# Antibody Fv variants against a Bacillales SCP2 domain-containing protein

The starting design is an antibody Fv whose heavy chain (HC) and light chain (LC) both rest against an SCP2 domain-containing protein from Bacillales. All structures and changes in binding described here are predictions, not measurements.

Target sequence: MSEQVTNASLAEIKQYIEKELNENPAPIADVNVVYQFDLTGDEEDSFQLQLNGGQAKVVPTSETTADCTLVMSADSFRKFLTGKLSGTVAFMTGKLKIKGELAKAMKLEQILKQYNING

Starting design: VH: EVQLVESGGGLVQPGGSLRLSCAASGFTFSKYFMNWVRQAPGKGLEWVGEIMAKDLGGTTHYAESVKGRFTISRDDSKNSLYLQMNSLKTEDTAVYYCARLGGYDIDDGGDNGYNMPWGQGTTVTVSS VL: DIVMTQTPLSLSVTPGQPASISCKSSQSLDPSNDDFSFNWVLQKPGQSPQRLIYEISKRASGVPDRFSGSGSGTDFTLKISRVEAEDVGVYYCMQIGIPTTFGQGTKLEIK

Computed backbone of the complex, before any changes:
Amino acid sequence: MSEQVTNASLAEIKQYIEKELNENPAPIADVNVVYQFDLTGDEEDSFQLQLNGGQAKVVPTSETTADCTLVMSADSFRKFLTGKLSGTVAFMTGKLKIKGELAKAMKLEQILKQYNING
Amino acid sequence: EVQLVESGGGLVQPGGSLRLSCAASGFTFSKYFMNWVRQAPGKGLEWVGEIMAKDLGGTTHYAESVKGRFTISRDDSKNSLYLQMNSLKTEDTAVYYCARLGGYDIDDGGDNGYNMPWGQGTTVTVSS
Amino acid sequence: DIVMTQTPLSLSVTPGQPASISCKSSQSLDPSNDDFSFNWVLQKPGQSPQRLIYEISKRASGVPDRFSGSGSGTDFTLKISRVEAEDVGVYYCMQIGIPTTFGQGTKLEIK
Repeated sequence: MSEQVTNASLAEIKQYIEKELNENPAPIADVNVVYQFDLTGDEEDSFQLQLNGGQAKVVPTSETTADCTLVMSADSFRKFLTGKLSGTVAFMTGKLKIKGELAKAMKLEQILKQYNING
Repeated sequence: EVQLVESGGGLVQPGGSLRLSCAASGFTFSKYFMNWVRQAPGKGLEWVGEIMAKDLGGTTHYAESVKGRFTISRDDSKNSLYLQMNSLKTEDTAVYYCARLGGYDIDDGGDNGYNMPWGQGTTVTVSS
Repeated sequence: DIVMTQTPLSLSVTPGQPASISCKSSQSLDPSNDDFSFNWVLQKPGQSPQRLIYEISKRASGVPDRFSGSGSGTDFTLKISRVEAEDVGVYYCMQIGIPTTFGQGTKLEIK
């Protein structure tokens, strides 16, 4: 049963993301990108979503260099996953900061919208 | 060093047209949304409009006071921002600034969302 | 459009004394609302504006710690704990959004 991402713990969200992407790998089939999320505020965390040829892994951040790092609050991250955060507007307003290519961050937003994750 | 340099201001009659340019340097221009802001003589700052980075859709937004008359464009190969102003009115008389109001790309070194670079401005006078 | 209303529009301050500027927005600019970003900028005489405060309370690089921002909802405040001569200019609150809007400005002078 799909959980409300808005109220789930980060650990639960990480498991959910990995499960959903691997069970429906078509949107990530041609994606080979290491994304890093650096979450700020009350729920500080750092982890990577590693996409490789239709497989997804969510791992703690380590020595693996990310191709794109997204920096945001955990609240914004939950909105990002559920399609309730516009990446464009969040970047404009400073709620989303990026290291790496903007196009990769926007691609991730497009990918996640295909999973129709509910908050 | 981040620089924004406006040009193209001048004296024009009501109903006329004018095109402003802004040359950018010292940052990866193509990654940022860019803004025009104006300041009428003795008045405060007024946002004119913006254009998003191409990777963010390249869309434009305008203040209601200029919508339909002004057009913002960019040429990333020339690191340039433009403002086409048509059907000019006396109330369009102002100093026009090119500005990067937001956006944060960690890869641009010390150029982040904390800094808000503005140009020196170019003066447009609309008078008969 | 979000209307930003500043008070006062003019301040005259003895050096070393505090100053406080208020900004009210026509809609909530709650930090949890990702559509907007609240800022303070300063335009010194003969200069282009520069950012002082972003995200309501965070000082921009190089801004002295005598400047502080606070607020929530529709009510925001910029405080200068001890005004110095170089602080003269016009202070604007602004929100970055679609559209972006500015307050009317507050002119700070040394008496």

Numbering is sequential along each chain. Binder residues are marked HC or LC, and all others belong to the target.

HC Phe33, Met52, Asp55 and Leu56 cover a largely nonpolar helical surface formed by the target's Thr88, Phe91, Met92, Leu102, Ala103 and Met106. In CDR-H3, HC Tyr104 and Ile106 pair backbone to backbone with target Ile98, a strand residue. CDR-L1 makes polar contacts with target Ser76, Lys79, Thr93 and Lys95, while LC Ile96 and LC Ile98 lie against target Met92.

## 1. Phenylalanine in place of HC Tyr104

This replacement removes the hydroxyl from a ring that rests on target Lys97. It is predicted to be neutral, and the starting design is kept. Phenylalanine preserves that contact and the backbone bond to target Ile98 and also touches Gly94, suggesting that the hydroxyl contributes little.

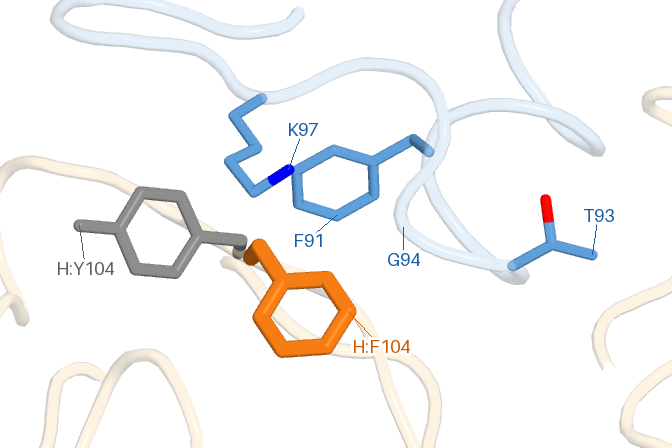
Phenylalanine (orange) in place of HC Tyr104 (gray), with target Phe91, Thr93, Gly94 and Lys97 in blue. These views use one predicted model apiece and draw its polar contacts as dashes; the text goes by what most predictions agree on, which may be fewer bonds.

## 2. Leucine in place of LC Ile96

LC Ile96, which contacts target Met92 from CDR-L3, is exchanged for its isomer. The variant ranks level with the start and is set aside. Leucine still meets Met92, so either shape seems to serve. Nearby, LC Asp34 gains contact with target Lys95, while it and LC Ser37 lose hydrogen bonds to target Thr93.

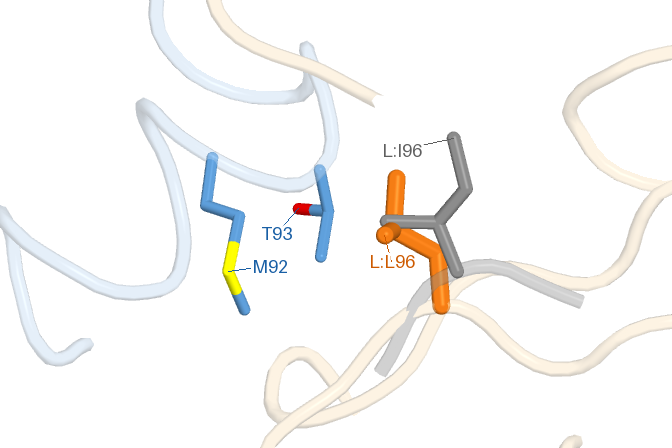
Leucine in place of LC Ile96, with target Met92 and Thr93.

## 3. Methionine in place of LC Ser37

LC Ser37 touches target Thr93 and hydrogen-bonds to its backbone. With methionine, predicted binding is essentially unchanged, so serine stays. The contact survives, but this position and LC Asp34 lose their hydrogen bonds to target Thr93. A new salt bridge from LC Asp34 to target Lys95 may compensate.

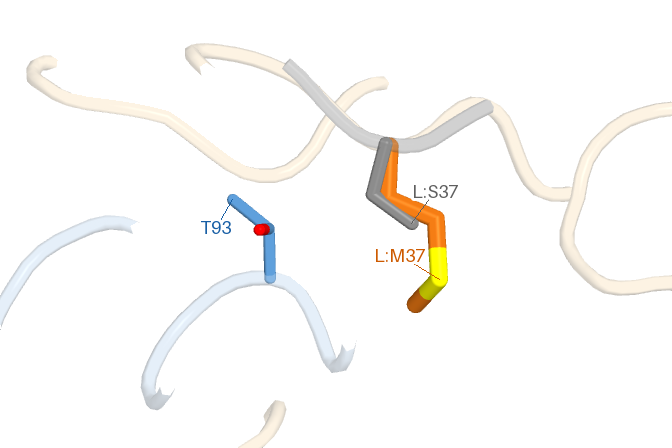
Methionine in place of LC Ser37, beside target Thr93.

## 4. Isoleucine in place of HC Asp105

HC Asp105, in CDR-H3, only grazes target Ile98 and Lys99. The modelled interaction gets stronger with isoleucine, and this variant becomes the best design so far. The new side chain lies against target Phe91. The likely gain is that a carboxylate, costly to shield from water without a close partner, gives way to a hydrocarbon suited to an aromatic surface.

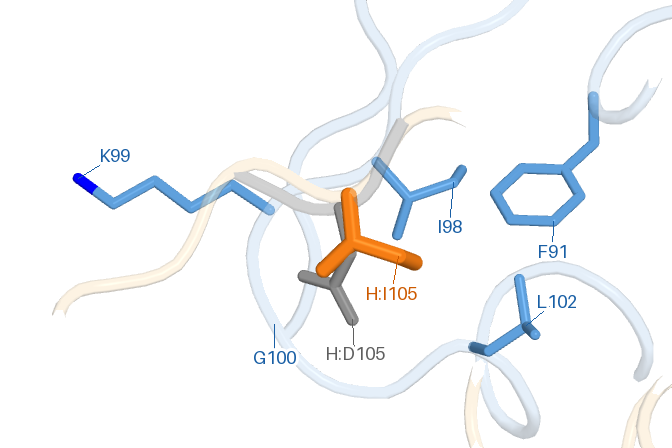
Isoleucine in place of HC Asp105, with target Phe91, Ile98, Lys99, Gly100 and Leu102.

## 5. Glutamine in place of HC Met52

HC Met52, in CDR-H2, sits against target Thr88 and Met92. Glutamine, similar in length but polar, is predicted to strengthen binding and is carried forward with HC Ile105.

Glutamine itself scarcely reaches target Thr88. However, HC Phe33 now meets target Phe91, and HC Lys31 touches target Leu102 and bonds to the Gly100 backbone, while HC Ile106 loses its packing against target Ile98. The benefit may therefore be indirect, arising from how the neighbouring CDR-H1 loop settles.

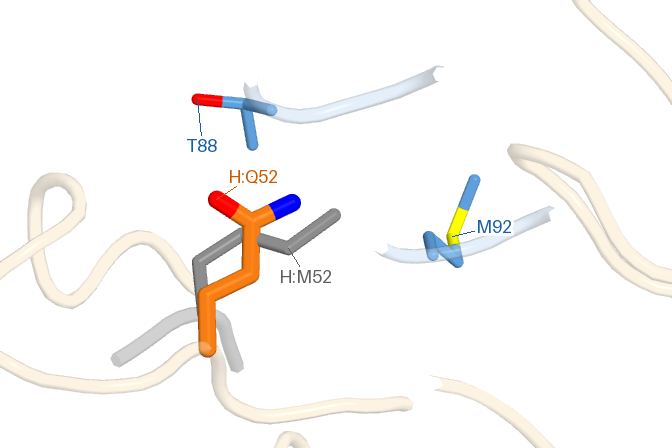
Glutamine in place of HC Met52, with target Thr88 and Met92.

## 6. Serine in place of LC Ile98

LC Ile98 makes nonpolar contact with target Met92. With serine here, the modelled interface deteriorates, and isoleucine is retained. The short, polar side chain hardly reaches Met92, which probably leaves part of this hydrophobic target residue uncovered.

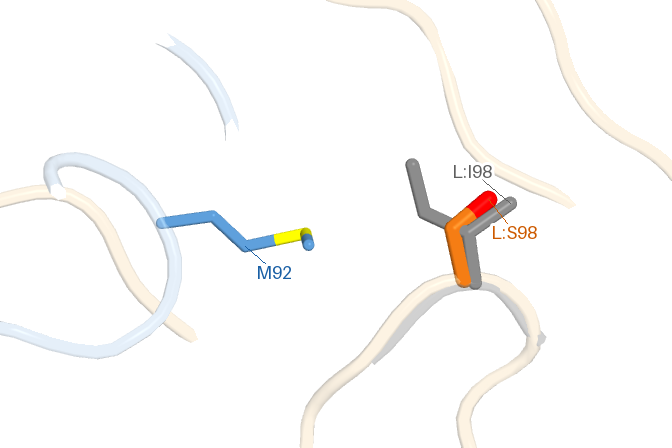
Serine in place of LC Ile98, beside target Met92.

## 7. Aspartate in place of LC Ser32

LC Ser32 hydrogen-bonds to target Lys79 through its own backbone. The replacement is predicted to be neutral and is not adopted. The bond persists and LC Asp34 adds packing against target Lys79, but the new carboxylate forms no salt bridge, which may be why the extra charge brings no advantage.

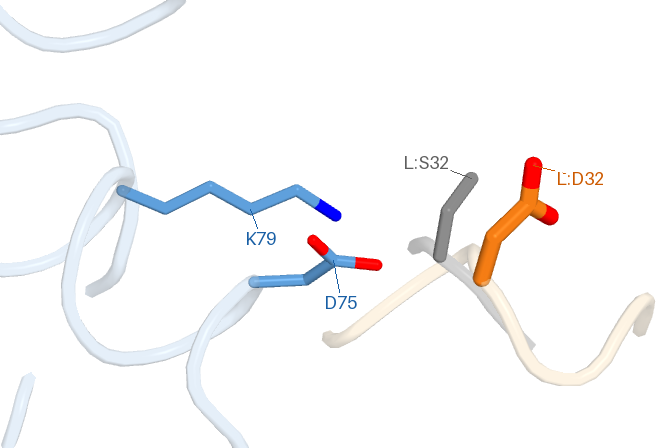
Aspartate in place of LC Ser32, with target Asp75 and Lys79.

## 8. Glycine in place of LC Asp35

LC Asp35 has only marginal contact with target Val89 and Thr93. Removing its side chain leaves the modelled interaction about as strong, and the best design so far stands. Glycine is just as peripheral, suggesting that the aspartate has little to give up.

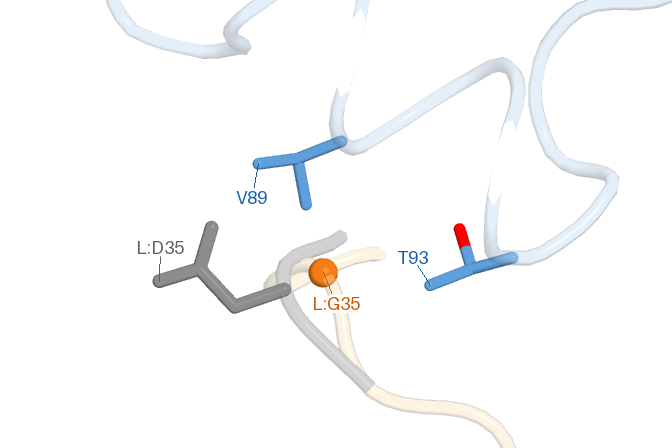
Glycine in place of LC Asp35, with target Val89 and Thr93.

## 9. Aspartate in place of HC Ile106

HC Ile106 lies across target Val71, Lys97 and Lys99, and its backbone pairs with target Ile98. Aspartate is predicted to weaken binding and is rejected.

The packing and the backbone bond disappear, leaving only faint contact with target Ile98 and Lys99. HC Asp107 also loses its packing and salt bridge with target Lys99, and HC Tyr104 leaves target Gly94, although LC Pro31 gains a bond to target Lys95. Isoleucine favors extended backbones and can cover the hydrocarbon stems of lysines. Both properties probably matter more here than a charge opposite to the lysines'.

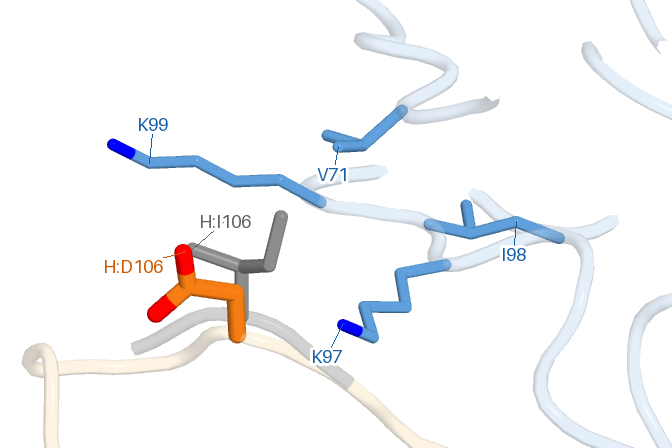
Aspartate in place of HC Ile106, with target Val71, Lys97, Ile98 and Lys99.

## 10. Aspartate in place of LC Ser37

In the best design so far, LC Ser37 touches target Thr93 without a hydrogen bond. The aspartate variant ranks neither higher nor lower and is dropped. Contact with Thr93 remains, while LC Asn33 loses its bond to target Lys95. Since methionine is also tolerated, this contact seems to demand no particular chemistry.

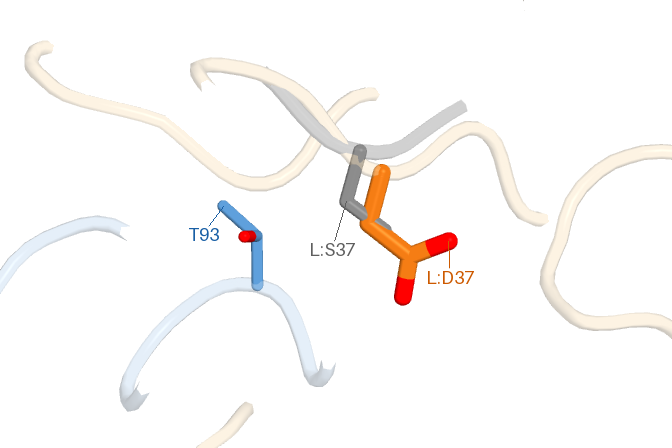
Aspartate in place of LC Ser37, beside target Thr93.

## 11. Phenylalanine in place of HC Tyr104

This replacement recurs, now alongside HC Gln52 and HC Ile105, with the tyrosine touching target Gly94 and Lys97. The modelled interface holds steady, and tyrosine stays. Phenylalanine reproduces those contacts and the backbone pairing with target Ile98, again implying that the hydroxyl is dispensable.

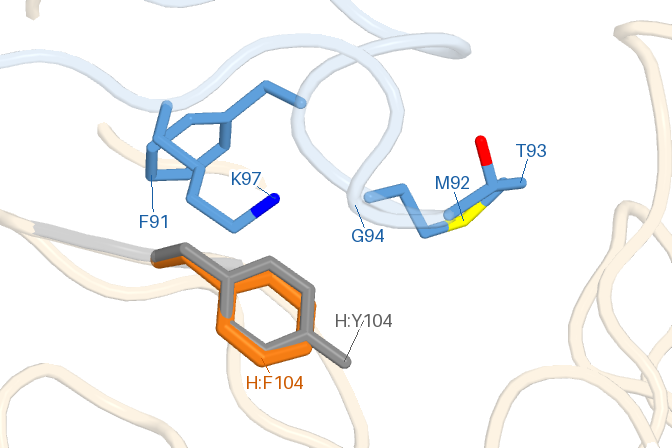
Phenylalanine in place of HC Tyr104, with target Phe91, Met92, Thr93, Gly94 and Lys97.

## 12. Serine in place of LC Asn33

The backbone of LC Asn33 hydrogen-bonds to target Lys95. Serine has no clear effect on predicted binding and is not kept. It makes the same bond, as expected for a main-chain contact, and the loss of the bond from LC Ser32 to target Lys79 carries no evident cost.

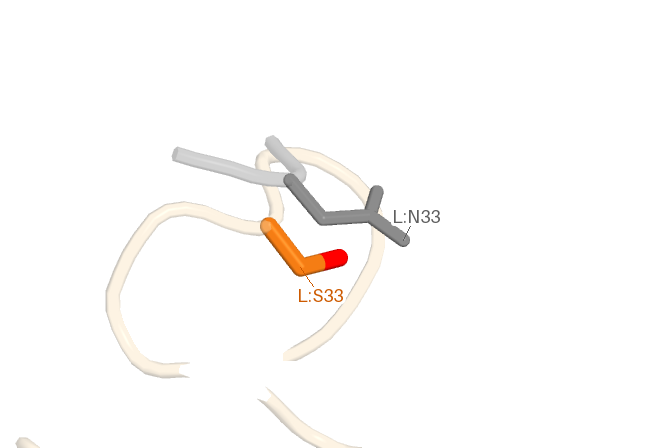
Serine in place of LC Asn33.

## 13. Threonine in place of HC Leu56

HC Leu56, in CDR-H2, now contacts target Phe91 and Leu102. The smaller, more polar threonine is predicted to be neutral, so leucine remains.

Threonine meets target Thr88, Leu102 and Met106. HC Asp55 gains a bond to the backbone of target Ala103, and HC Ile105 and HC Ile106 close onto target Ile98. Losses may offset these gains: HC Lys31 releases target Gly100 and Leu102, and HC Ile105 also leaves that leucine.

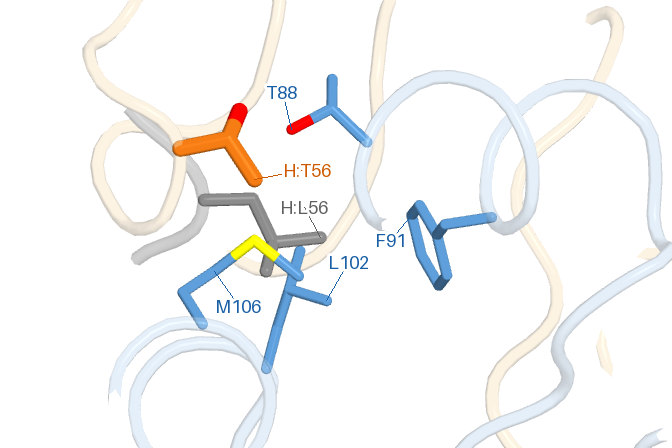
Threonine in place of HC Leu56, with target Thr88, Phe91, Leu102 and Met106.

## 14. Phenylalanine in place of HC Ile105

HC Ile105 rests against target Phe91 and Leu102. With the larger aromatic side chain, the variant ranks alongside the best design so far and does not displace it.

The ring keeps those contacts and adds target Ile98. HC Tyr104 reaches target Thr93 and LC Glu55 forms a salt bridge with target Lys97, but HC Lys31 and HC Asp55 lose contacts around target Leu102. Nonpolar character appears to count for more here than extra size.

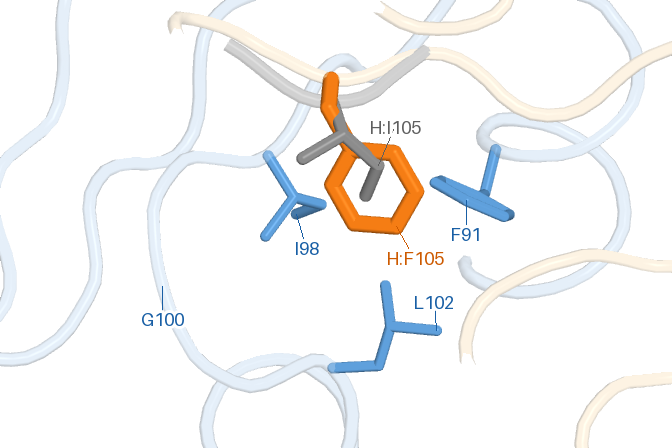
Phenylalanine in place of HC Ile105, with target Phe91, Ile98, Gly100 and Leu102.

## 15. Methionine in place of LC Asp35

LC Asp35 still only skims target Val89 and Thr93. Methionine is predicted neither to strengthen nor to weaken binding, and is left out. It makes fuller contact with Val89, while LC Asn33 loses its bond to target Lys95. Together with the glycine variant, this suggests that the side chain has little influence.

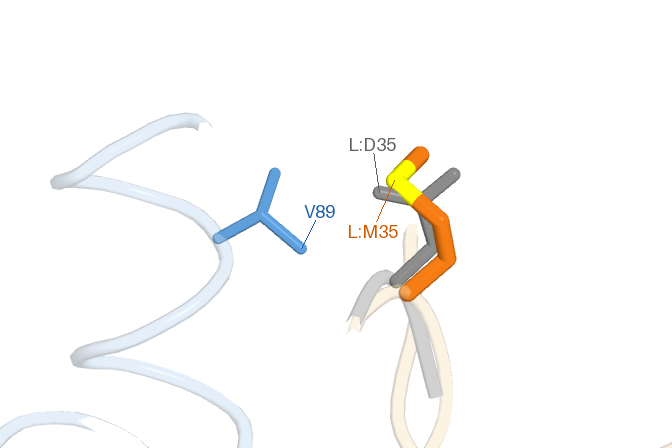
Methionine in place of LC Asp35, beside target Val89.

## 16. Valine in place of HC Leu56

HC Leu56, against target Phe91 and Leu102, is shortened to a nonpolar residue shaped like threonine. The modelled interface improves, making this variant the best design so far.

Valine fits among target Thr88, Leu102, Ala103 and Met106. HC Phe33 reaches target Leu102, and HC Ile105 and HC Ile106 gain packing against target Ile98, while HC Lys31 and HC Asp55 lose contacts around target Leu102. Threonine produces a similar rearrangement without the benefit, so the advantage probably comes from combining a compact branched shape with a fully nonpolar surface.

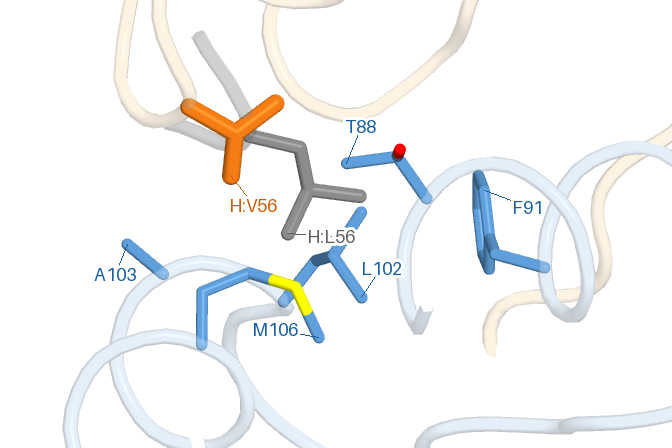
Valine in place of HC Leu56, with target Thr88, Phe91, Leu102, Ala103 and Met106.

## 17. Tyrosine in place of LC Asn33

LC Asn33 continues to engage target Lys95 through its backbone. The bulky replacement is predicted to be neutral, and asparagine is retained. That bond persists, and another appears between the backbones of HC Gly103 and target Met92. The ring finds no partner on the target, which probably explains why tyrosine behaves like serine here.

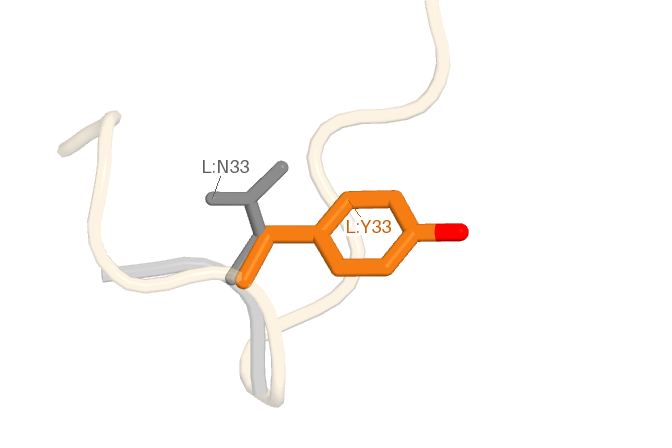
Tyrosine in place of LC Asn33.

## The final design

The best design overall is variant 16, with glutamine in place of HC Met52, valine in place of HC Leu56 and isoleucine in place of HC Asp105. It ranks far higher than the start in predicted binding, and its interface is modelled with confidence.

Final design: VH: EVQLVESGGGLVQPGGSLRLSCAASGFTFSKYFMNWVRQAPGKGLEWVGEIQAKDVGGTTHYAESVKGRFTISRDDSKNSLYLQMNSLKTEDTAVYYCARLGGYIIDDGGDNGYNMPWGQGTTVTVSS VL: DIVMTQTPLSLSVTPGQPASISCKSSQSLDPSNDDFSFNWVLQKPGQSPQRLIYEISKRASGVPDRFSGSGSGTDFTLKISRVEAEDVGVYYCMQIGIPTTFGQGTKLEIK

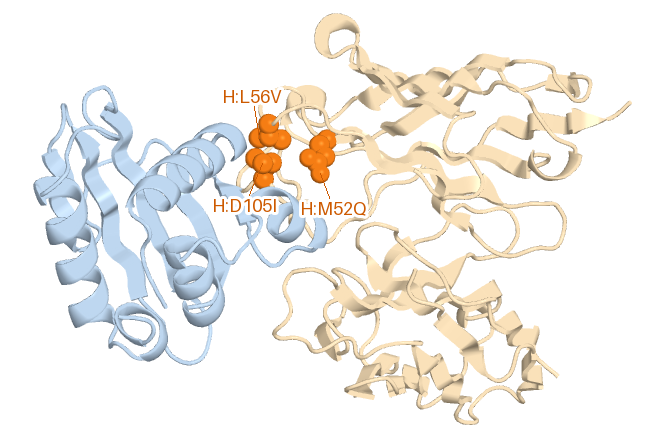
The final complex, with the target in pale blue, the binder in pale orange and the side chains that differ from the start as orange spheres.

## What this target wants from a binder

The predictions favor close nonpolar cover of the target's helical surface around Phe91, Met92 and Leu102. HC 105 is better hydrophobic than acidic, with isoleucine and phenylalanine comparable, and HC 56 prefers valine to leucine or threonine. HC Phe33 spans the same surface, though it is never varied. LC 98 favors isoleucine against target Met92, and LC 96 accepts isoleucine or leucine. HC 52 is the exception, where glutamine is preferred to methionine despite making less contact.

Along the target strand from Lys97 to Lys99, the favored arrangement is backbone pairing by CDR-H3, with either tyrosine or phenylalanine at HC 104, isoleucine at HC 106 and a salt bridge from HC Asp107. CDR-L1 engages largely through its backbone and the unvaried LC Asp34, and the replacements tried at LC 32, 33, 35 and 37 offer no predicted gain.

The models argue against trading well-packed hydrophobic side chains for short polar or charged ones, as with serine at LC 98 or aspartate at HC 106, even where the target presents lysines close by.